A binder at this site has a mixed chemical problem to solve: it must cover hydrophobic side chains spread over helices, loops and a strand, while accommodating the polar and charged groups among them. The target is a glucosamine/galactosamine-6-phosphate isomerase domain-containing protein from Thiopseudomonas alkaliphila, and the binder is a nanobody. All structures and binding effects here are computed predictions, not laboratory measurements.

Target sequence: MSQVNWQIFTERDACSKALAQALAKQLQAPGLVFLPGGSTPKLMLTQLAQQPTVDWSQVVVSATDERWVAADAESSNFALLSQALPAAQHLDPRQQQSTPEQAVVCWQRAISQQLPSRATVLGMGEDGHFASLFPGMPNLDLVLNSQLPVAGVVATAPSEPKVRLSLNLTAYYQTNWLAVLIFGESKKAILEQALAGNQQLPISHFIQQSPLPITIYWAP

Starting nanobody: EVQLVESGGGLVQPGGSLRLSCAASGRDSSVKLMAWFRQAPGQEREFVAGISVEGGGTLYADSVRGRFTNSRDNSKNTLYLQMNSLRAEDTAVYYCAALRRFVISGQKVSSGGDYWGQGTLVTVSS

Co-folded model of the target and the binder:
């Protein structure tokens, strides 16, 4: 069982800045970083882009997961990350493939050449999902089993866009540093349930099997 | 290149046991999982059990967990599936596979360019 360390802040901007500074330290060497999309990381990404100590030409960014939409679509995590960190090299999970299954094969191959990543940063949903590993999805127990080698995952989300590209738990663990960024009391309560052992939450499996410490960045 | 040959299938009564073997020959260092799949008539091929090549960790589908045991004898390069408490729904052709990459999409576990045996039939019938 790896240790979970909370970094608790009273303000979201202070939380985001602290995570950005910690990430900048992890990015002092060339390599891959996994970053989440969505609204939660936006301020952190802005502050990360401004870190003067990061040589962005040496950093490859991949989303932790991706929507099966056009790369420039509003809902694309690749588009969000590319705009936030324009000086980095960006790895598109779609890999210019015509099916999501072909995409995750190619994506898995590309990231495997660069594992372990410098860092993995995850968000978490209100249902306890992380990346695109949702409660109730088929084969969830398999993709959450750290004994499975790195695998590509095509998942179905509960909301549009339904088709999601993800990696399995094992892939996110092949990293030098693990962090989770969440805001608000409801997500804190969900994570506390996971720490108490609620196996219905996908995030519980991520915490319990982790081979290294997890730092949780939280603000109301 | 890897070649896989299954044996040990047959007819068995419900509640009975069988042991399947998969003799492997050849090499491919990119193989990550040695696995058993099965396919019943009219059904998609489904994952049954696996052993991670690195670390030797075992994996099981929910439908067989607690009843089947996957193991490997590295000195004989042989994969085994001990099947206990067999049920009619376990009737299928069982395939040994050596997988390099995995895609999990819904119920399907698949990969391109993997190695597969020819299969061995298991029939569970009273």
């Amino acid at each position: 069982m790896s240790q979970v360390n909370w970094q608790i802040f009273t303000e979201r901007d202070a939380c985001s800045k602290a995570l950005a500074q910690a990430l900048a330290k992890q990015l002092q060497a060339p390599g891959l970083v996994f970053l989440p999309g969505g609204s939660t990381p936006k301020l952190m990404l802005t502050q990360l882009a401004q870190q003067p100590t990061v040589d962005w030409s040496q950093v490859v960014v991949s989303a932790t997961d991706e929507r099966w939409v056009a790369a420039d679509a509003e809902s694309s995590n690749f588009a969000l990350l590319s705009q936030a960190l324009p000086a980095a090299q960006h790895l598109d999970p779609r890999q210019q493939q015509s099916t999501p299954e072909q995409a995750v094969v190619c994506w898995q191959r590309a990231i495997s050449q660069q594992l372990p990543s410098r860092a993995t940063v995850l968000g978490m949903g209100e249902d306890g999902h992380f990346a695109s590993l949702f409660p109730g999805m088929p084969n969830l127990d398999l993709v959450l089993n750290s004994q499975l080698p790195v695998a590509g995952v095509v998942a179905t989300a509960p909301s549009e866009p339904k088709v999601r590209l993800s990696l399995n738990l094992t892939a996110y663990y092949q990293t030098n540093w693990l962090a989770v960024l969440i805001f608000g009391e409801s997500k804190k309560a969900i994570l506390e349930q996971a720490l108490a052992g609620n196996q219905q939450l996908p995030i519980s499996h991520f915490i319990q099997q982790s081979p290294l410490p997890i730092t949780i960045y939280w603000a109301p | 290149e890897v070649q896989l040959v299954e044996s040990g299938g047959g007819l068995v009564q419900p509640g009975g046991s069988l042991r399947l073997s998969c003799a492997a020959s050849g090499r491919d260092s990119s193989v990550k999982l040695m696995a058993w799949f099965r396919q019943a008539p009219g059904q998609e091929r489904e994952f049954v059990a696996g052993i991670s090549v690195e670390g030797g960790g075992t994996l099981y589908a929910d439908s067989v967990r607690g009843r089947f045991t996957n193991s490997r004898d590295n000195s004989k390069n042989t994969l085994y599936l001990q099947m206990n408490s067999l049920r009619a729904e376990d009737t299928a052709v069982y395939y040994c596979a050596a997988l390099r990459r995995f895609v999990i999409s819904g119920q399907k576990v698949s990969s391109g360019g993997d190695y597969w045996g020819q299969g061995t039939l298991v029939t569970v019938s009273s």

Numbering runs sequentially along each chain, without an antibody scheme. Every change is to the binder, and each mutant is made from and compared with the working design, the best so far.

## Mutant 1

Problem: G57 in CDR2 grazes target Q147. In CDR3, R101 contacts target Q108, F102 covers target P149 and A151, and S105 hydrogen-bonds to target E101. What do G57T, R101H, F102Y and S105N do?

Solution: Predicted affinity is far lower, so the starting design stays. No reliable pose emerges to show which change is responsible.

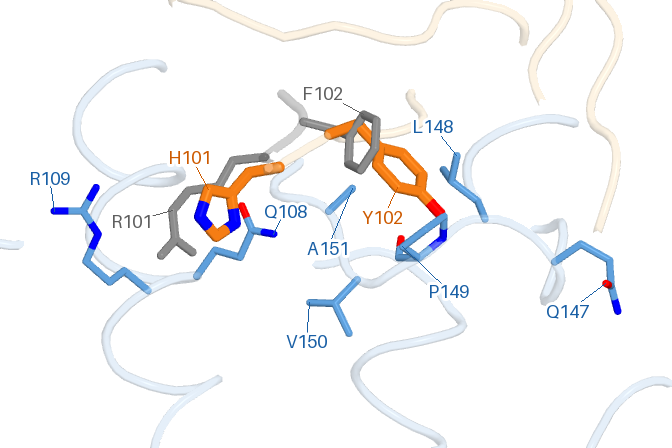
F102Y and R101H are overlaid on the earlier pose near target Q108 and P149, with old side chains gray, new ones orange and target residues blue. Only one of the repeated predictions is pictured each time, with dashes for its possible hydrogen bonds; a bond that most other predictions lack is treated as absent in the text.

## Mutant 2

Problem: L59 in CDR2 touches target L142, N145, Q147 and L148, F102 covers target P149, and the G106 backbone in CDR3 hydrogen-bonds to target N139. How do L59F, F102S and G106S fare?

Solution: The mutant is dropped, with much lower predicted affinity. Its placement is uncertain, though losing the F102 ring plausibly costs hydrophobic contact.

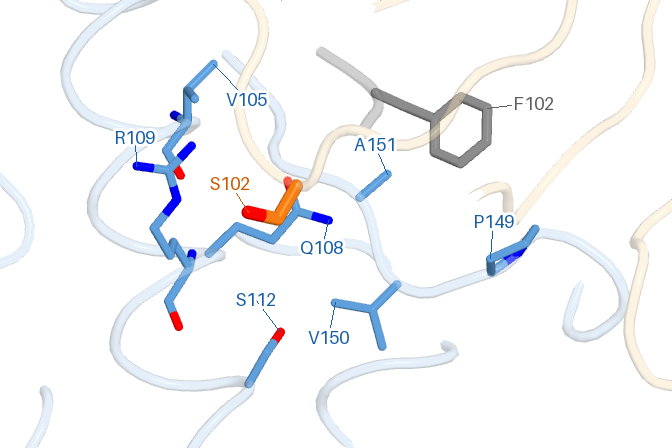
F102S is overlaid on the earlier pose beside target P149 and A151.

## Mutant 3

Problem: S52 in CDR2 brushes target Q147 and P149, while S105 sits against target E101 and V154. What follows from S52N and S105R?

Solution: Far lower predicted affinity rules out the pair. Arginine might complement the glutamate's charge yet be too bulky, but there is no dependable pose to check.

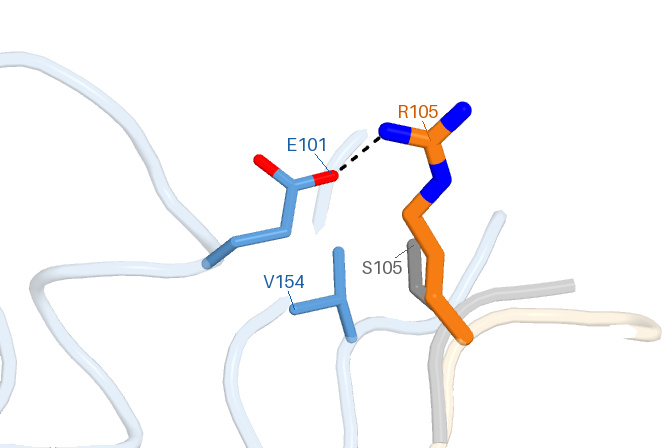
S105R is shown with target E101 and V154.

## Mutant 4

Problem: G57 skims target Q147, L59 spans target L142 to L148, and R101 lies near the like charge of target R109. What about G57N, L59V and R101Q?

Solution: Predicted affinity is about the same, and nothing is kept. N57 and Q101 hydrogen-bond to target Q147 and R109 respectively, but V59 retains only target L148. Gains and losses may cancel.

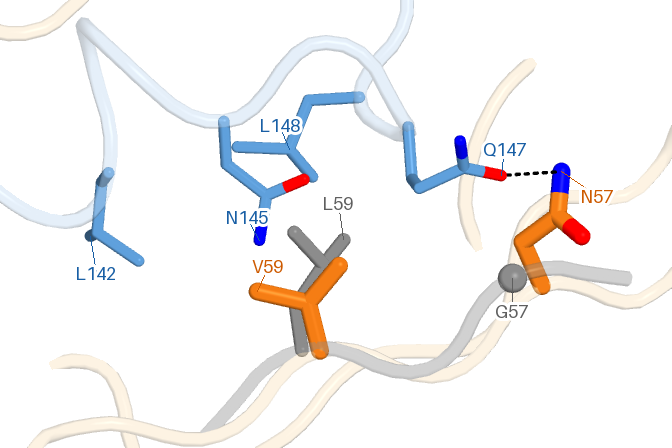
L59V and G57N appear with target L142, Q147 and L148.

## Mutant 5

Problem: R101 touches target Q108, and I104 in CDR3 nestles against target N139, L142 and V143. What happens with R101Y and I104E?

Solution: Predicted affinity is much lower, and the working design stands. The pose shifts, and Y101 hardly reaches target Q108. E104 hydrogen-bonds to target N139, but putting a charge beside hydrophobic residues probably costs more than that bond returns.

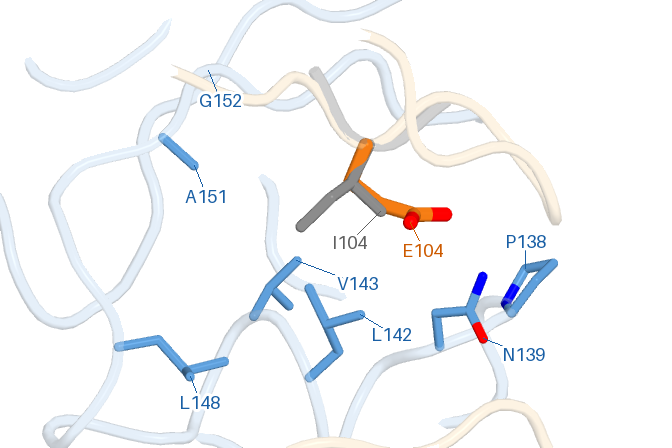
I104E is shown among target N139, L142 and V143.

## Mutant 6

Problem: L33 in CDR1 rests on target P149, and V103 in CDR3 on target E101, V104 and V105. V53 (CDR2) and R100 (CDR3) lack steady contacts. How do L33F, V53I, R100K and V103P fare?

Solution: They are discarded, as predicted affinity is far lower. No trustworthy pose results. Proline may distort the neighboring backbone, which pairs with target G152 and V154.

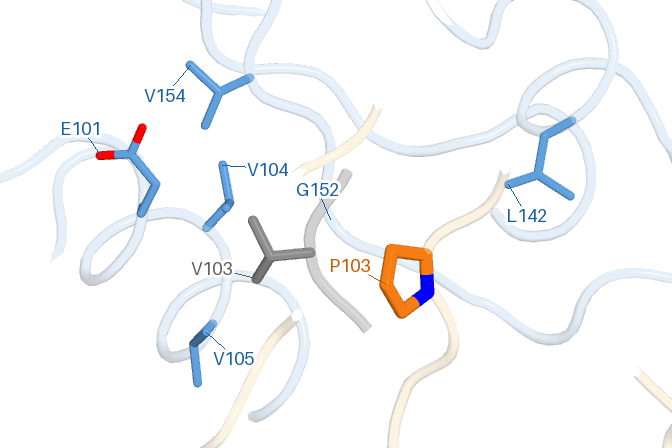
V103P is overlaid on the earlier pose near target V104, G152 and V154.

## Mutant 7

Problem: R101 lies by target Q108 and R109, while Q107 in CDR3 touches target P138 and N139. What do R101Y and Q107S do?

Solution: Predicted affinity is higher, making this the working design. Y101 lies against target Q108 and R109, S107 preserves the backbone bond to target N139, and the F102 backbone gains one to target Q108. Relieved charge repulsion may contribute, although mutant 4 removes it without net gain.

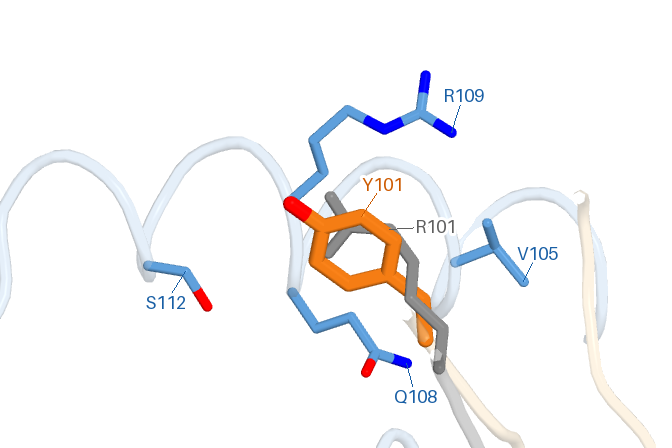
R101Y appears beside target Q108 and R109.

## Mutant 8

Problem: I104 contacts target N139 and V143, G106 bonds to target N139 and V154, and K108 in CDR3 grazes target N139. What follows from I104Y, G106M and K108L?

Solution: With lower predicted affinity, the mutant is set aside. Y104 reaches more hydrophobic residues, but M106 loses the backbone bond to target V154 and L108 makes no steady contact. Added bulk may unseat the loop.

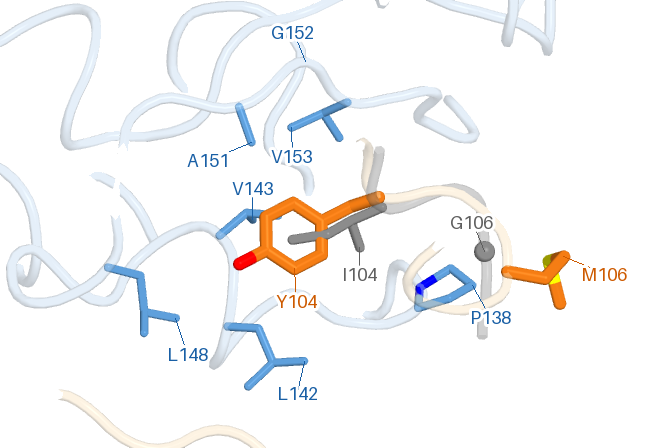
I104Y and G106M are shown with target P138, L142 and V143.

## Mutant 9

Problem: Y101 meets target Q108 and R109, V103 touches target V104, and S107 bonds to target N139. What about Y101H, V103P and S107R?

Solution: Predicted affinity is far lower, so none is kept. The binder docks differently, with H101 against target D141 and R107 out of steady contact. Proline is again a suspect, though never tested alone.

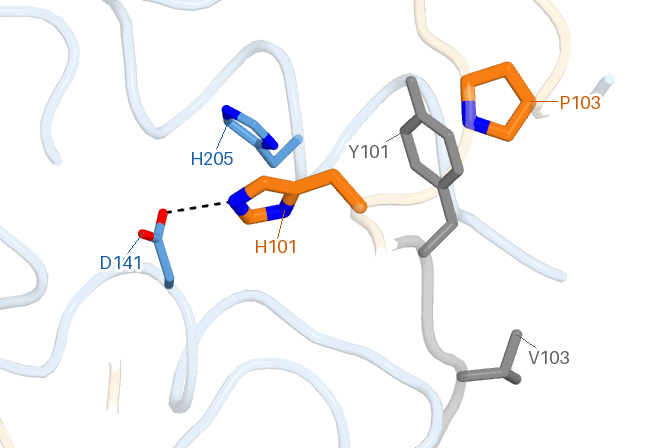
Y101H and V103P appear in an overlay near target D141 and H205.

## Mutant 10

Problem: F102 covers target L148, P149 and A151, and V103 touches target V104. How do F102Y and V103T fare?

Solution: Predicted affinity is essentially unchanged, and the working design stays. Y102 hydrogen-bonds to the target P149 backbone, and T103 adds contact with target V105 and G152. Losing the backbone bond from position 102 to target G152 may offset this.

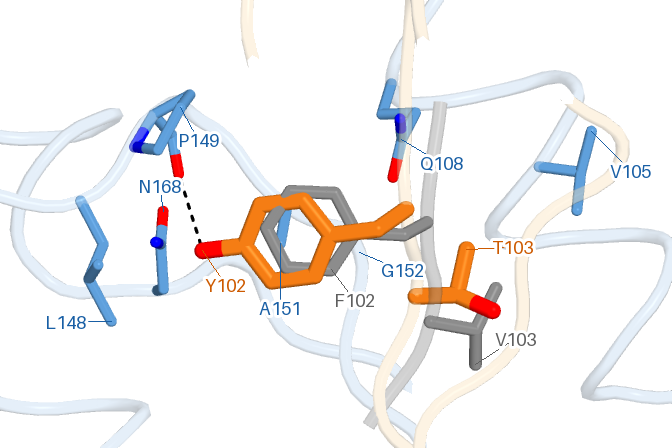
F102Y and V103T are shown with target V105, P149 and G152.

## Mutant 11

Problem: Y101, V103 and G106 engage target Q108, V104 and N139 respectively, while V109 in CDR3 brushes target N139 and L142. What do Y101W, V103Y, G106W and V109T do?

Solution: Much lower predicted affinity excludes this set. The rings add packing, but hydrogen bonds from F102 to target G152 and from S105 to target E101 disappear, suggesting a crowded loop.

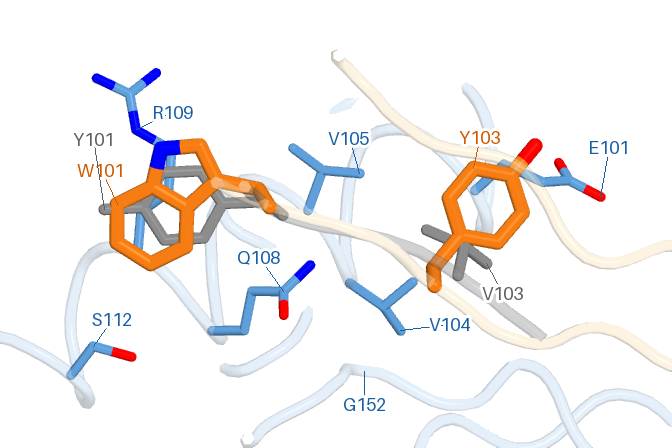
V103Y and Y101W appear with target E101, V105 and R109.

## Mutant 12

Problem: S52 now hydrogen-bonds to the target Q147 backbone, F102 covers target P149, and V103 meets target V104. What happens with S52I, F102Y and V103Y?

Solution: Predicted affinity is far lower, and the mutant is dropped. I52 trades its hydrogen bond for packing, Y103 spreads across the target helix, and L33 leaves target P149. Since mutant 10 tolerates F102Y, the other changes are likelier causes.

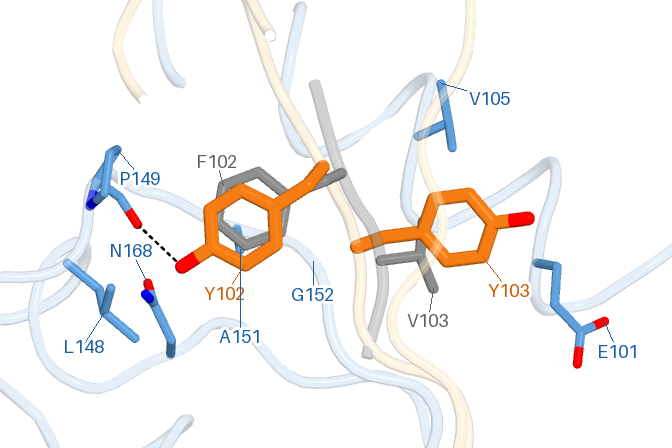
F102Y and V103Y are shown near target E101, V105 and P149.

## Mutant 13

Problem: F102 and V103 contact target P149 and V104 respectively, I104 meets target N139 and V143, and V109 skims target L142. What about F102Y, V103T, I104V and V109I?

Solution: This mutant has higher predicted affinity and becomes the working design. Binder V104 preserves the isoleucine's contacts, while the longer I109 settles against target L142. The first two changes are neutral as a pair, so the latter two probably tip the balance.

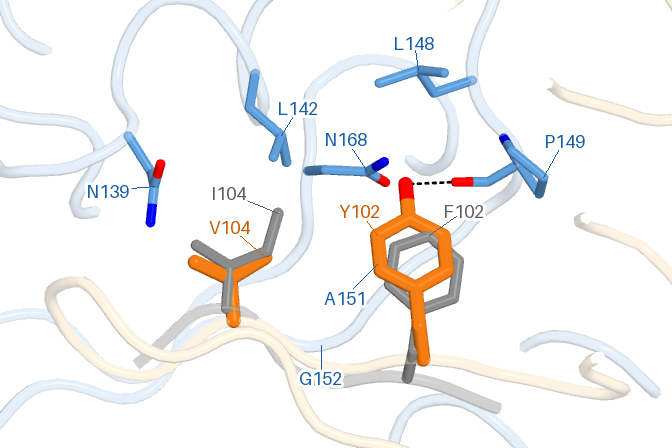
F102Y and I104V appear with target N139, L142 and P149.

## Mutant 14

Problem: K32 in CDR1 rests on target P149, while R100 and S111 in CDR3 have no steady target partner. How do K32Q, R100S and S111G fare?

Solution: Predicted affinity is higher, and all three join the working design. Hydrogen bonds appear from framework R65 to target N139 and from Y102 to target N168. The changed residues gain no contacts, so the effect may be indirect.

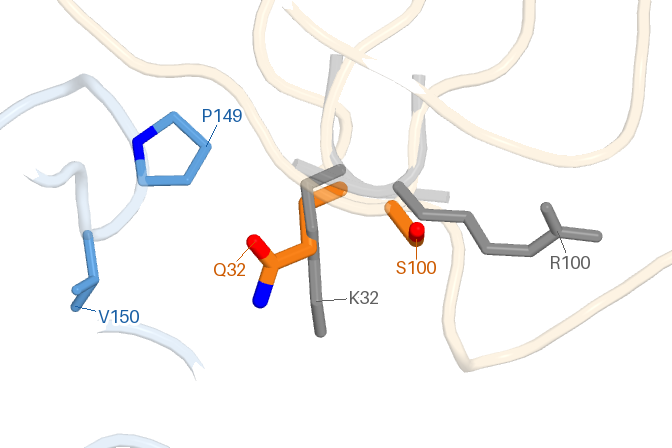
K32Q and R100S are shown near target P149 and V150.

## Mutant 15

Problem: S52 touches target L148 and P149, Y102 engages target P149, A151 and N168, and I109 meets target L142. What follows from S52N, Y102R and I109V?

Solution: The working design stands, because predicted affinity is far lower. The pose is unresolved, but flexible, charged arginine seems a poor substitute for a ring lying against proline.

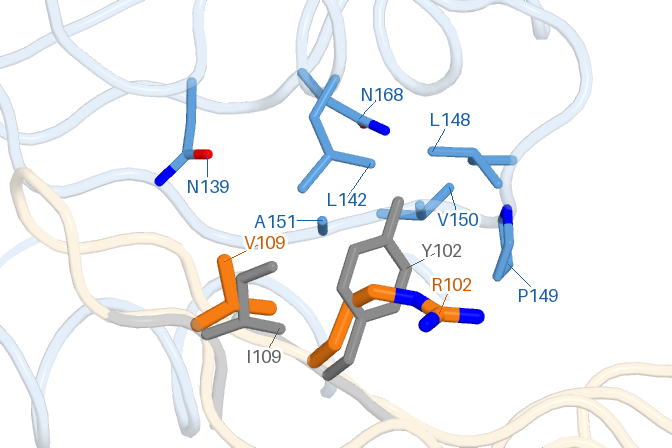
Y102R and I109V appear with target L142, P149 and N168.

## Mutant 16

Problem: S107 bonds to target N139, I109 contacts target L142, and S110 in CDR3 has no steady contact. What do S107P, I109V and S110T do?

Solution: Predicted affinity is lower, so they are left out. P107 adds contact with target P138, but V109 only grazes target L142, and R65 loses its bond to target N139. These losses probably outweigh the gain.

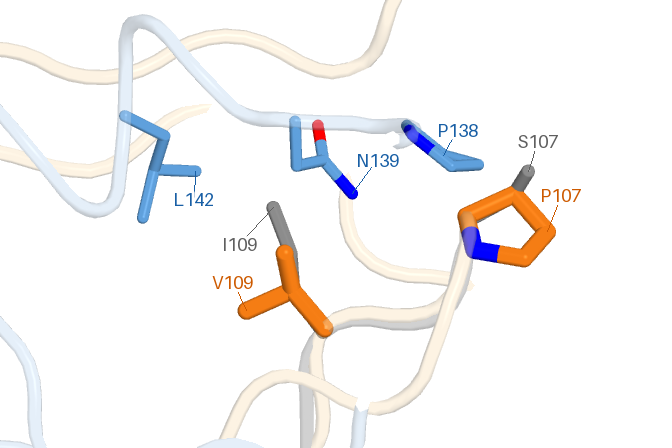
S107P and I109V are shown with target P138, N139 and L142.

## Mutant 17

Problem: L33 and Y102 both rest on target P149, and G106 bonds to target N139 and V154. What happens with L33Y, Y102L and G106S?

Solution: Predicted affinity is much lower, and nothing carries forward. Y33 still touches target P149, but L102 loses the tyrosine's packing and hydrogen bonds, a likely cause. S106 bonds to target T156 instead of N139, and S105 releases target E101.

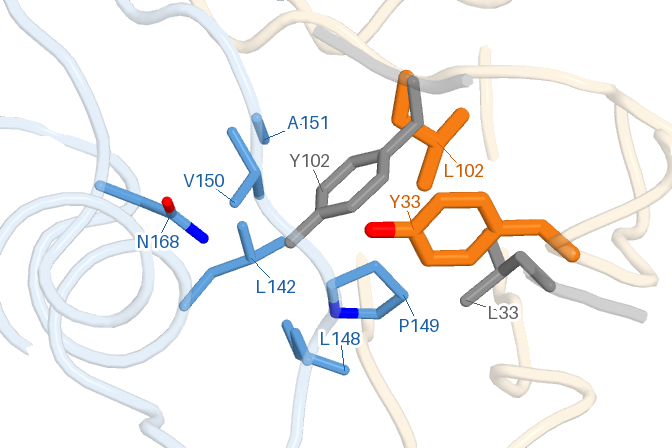
Y102L and L33Y appear near target P149, A151 and N168.

## What the predictions favor

The best design carries K32Q, R100S, R101Y, F102Y, V103T, I104V, Q107S, V109I and S111G, with a confidently modelled interface and far higher predicted affinity than the start.

Final sequence: EVQLVESGGGLVQPGGSLRLSCAASGRDSSVQLMAWFRQAPGQEREFVAGISVEGGGTLYADSVRGRFTNSRDNSKNTLYLQMNSLRAEDTAVYYCAALSYYTVSGSKISGGGDYWGQGTLVTVSS

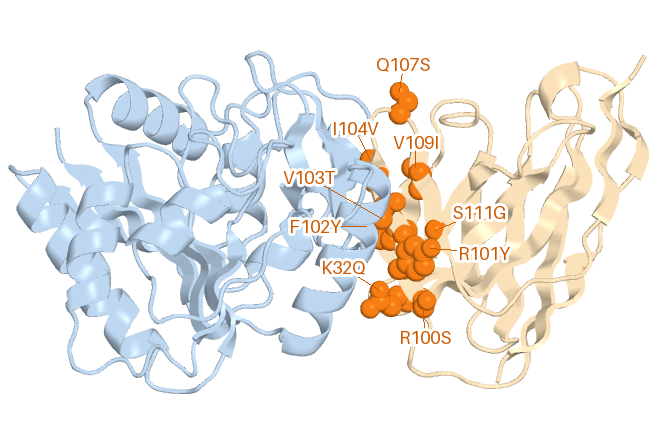
The final complex shows the target in pale blue, the binder in pale orange and the changed side chains as orange spheres.

The predictions favor an interface carried by CDR3, whose backbone at 104 and 106 pairs with target G152 and V154. They favor uncharged tyrosine at binder position 101, an aromatic ring at 102 over target P149, compact threonine or valine at 103, and a modest hydrophobic residue at 104. Binder S105 supplies a hydrogen bond to target E101, G106 stays small, and I109 reaches target L142. Binder L33, S52 and L59 add support around target L148 and P149, while R65 forms a salt bridge with target D141.

Though changes always come in groups, the predictions argue against losing the ring at binder position 102, proline or tyrosine at 103, negative charge at 104, and larger side chains from 104 to 106. Extra packing does not appear to repay disturbing this loop's hydrogen bonds.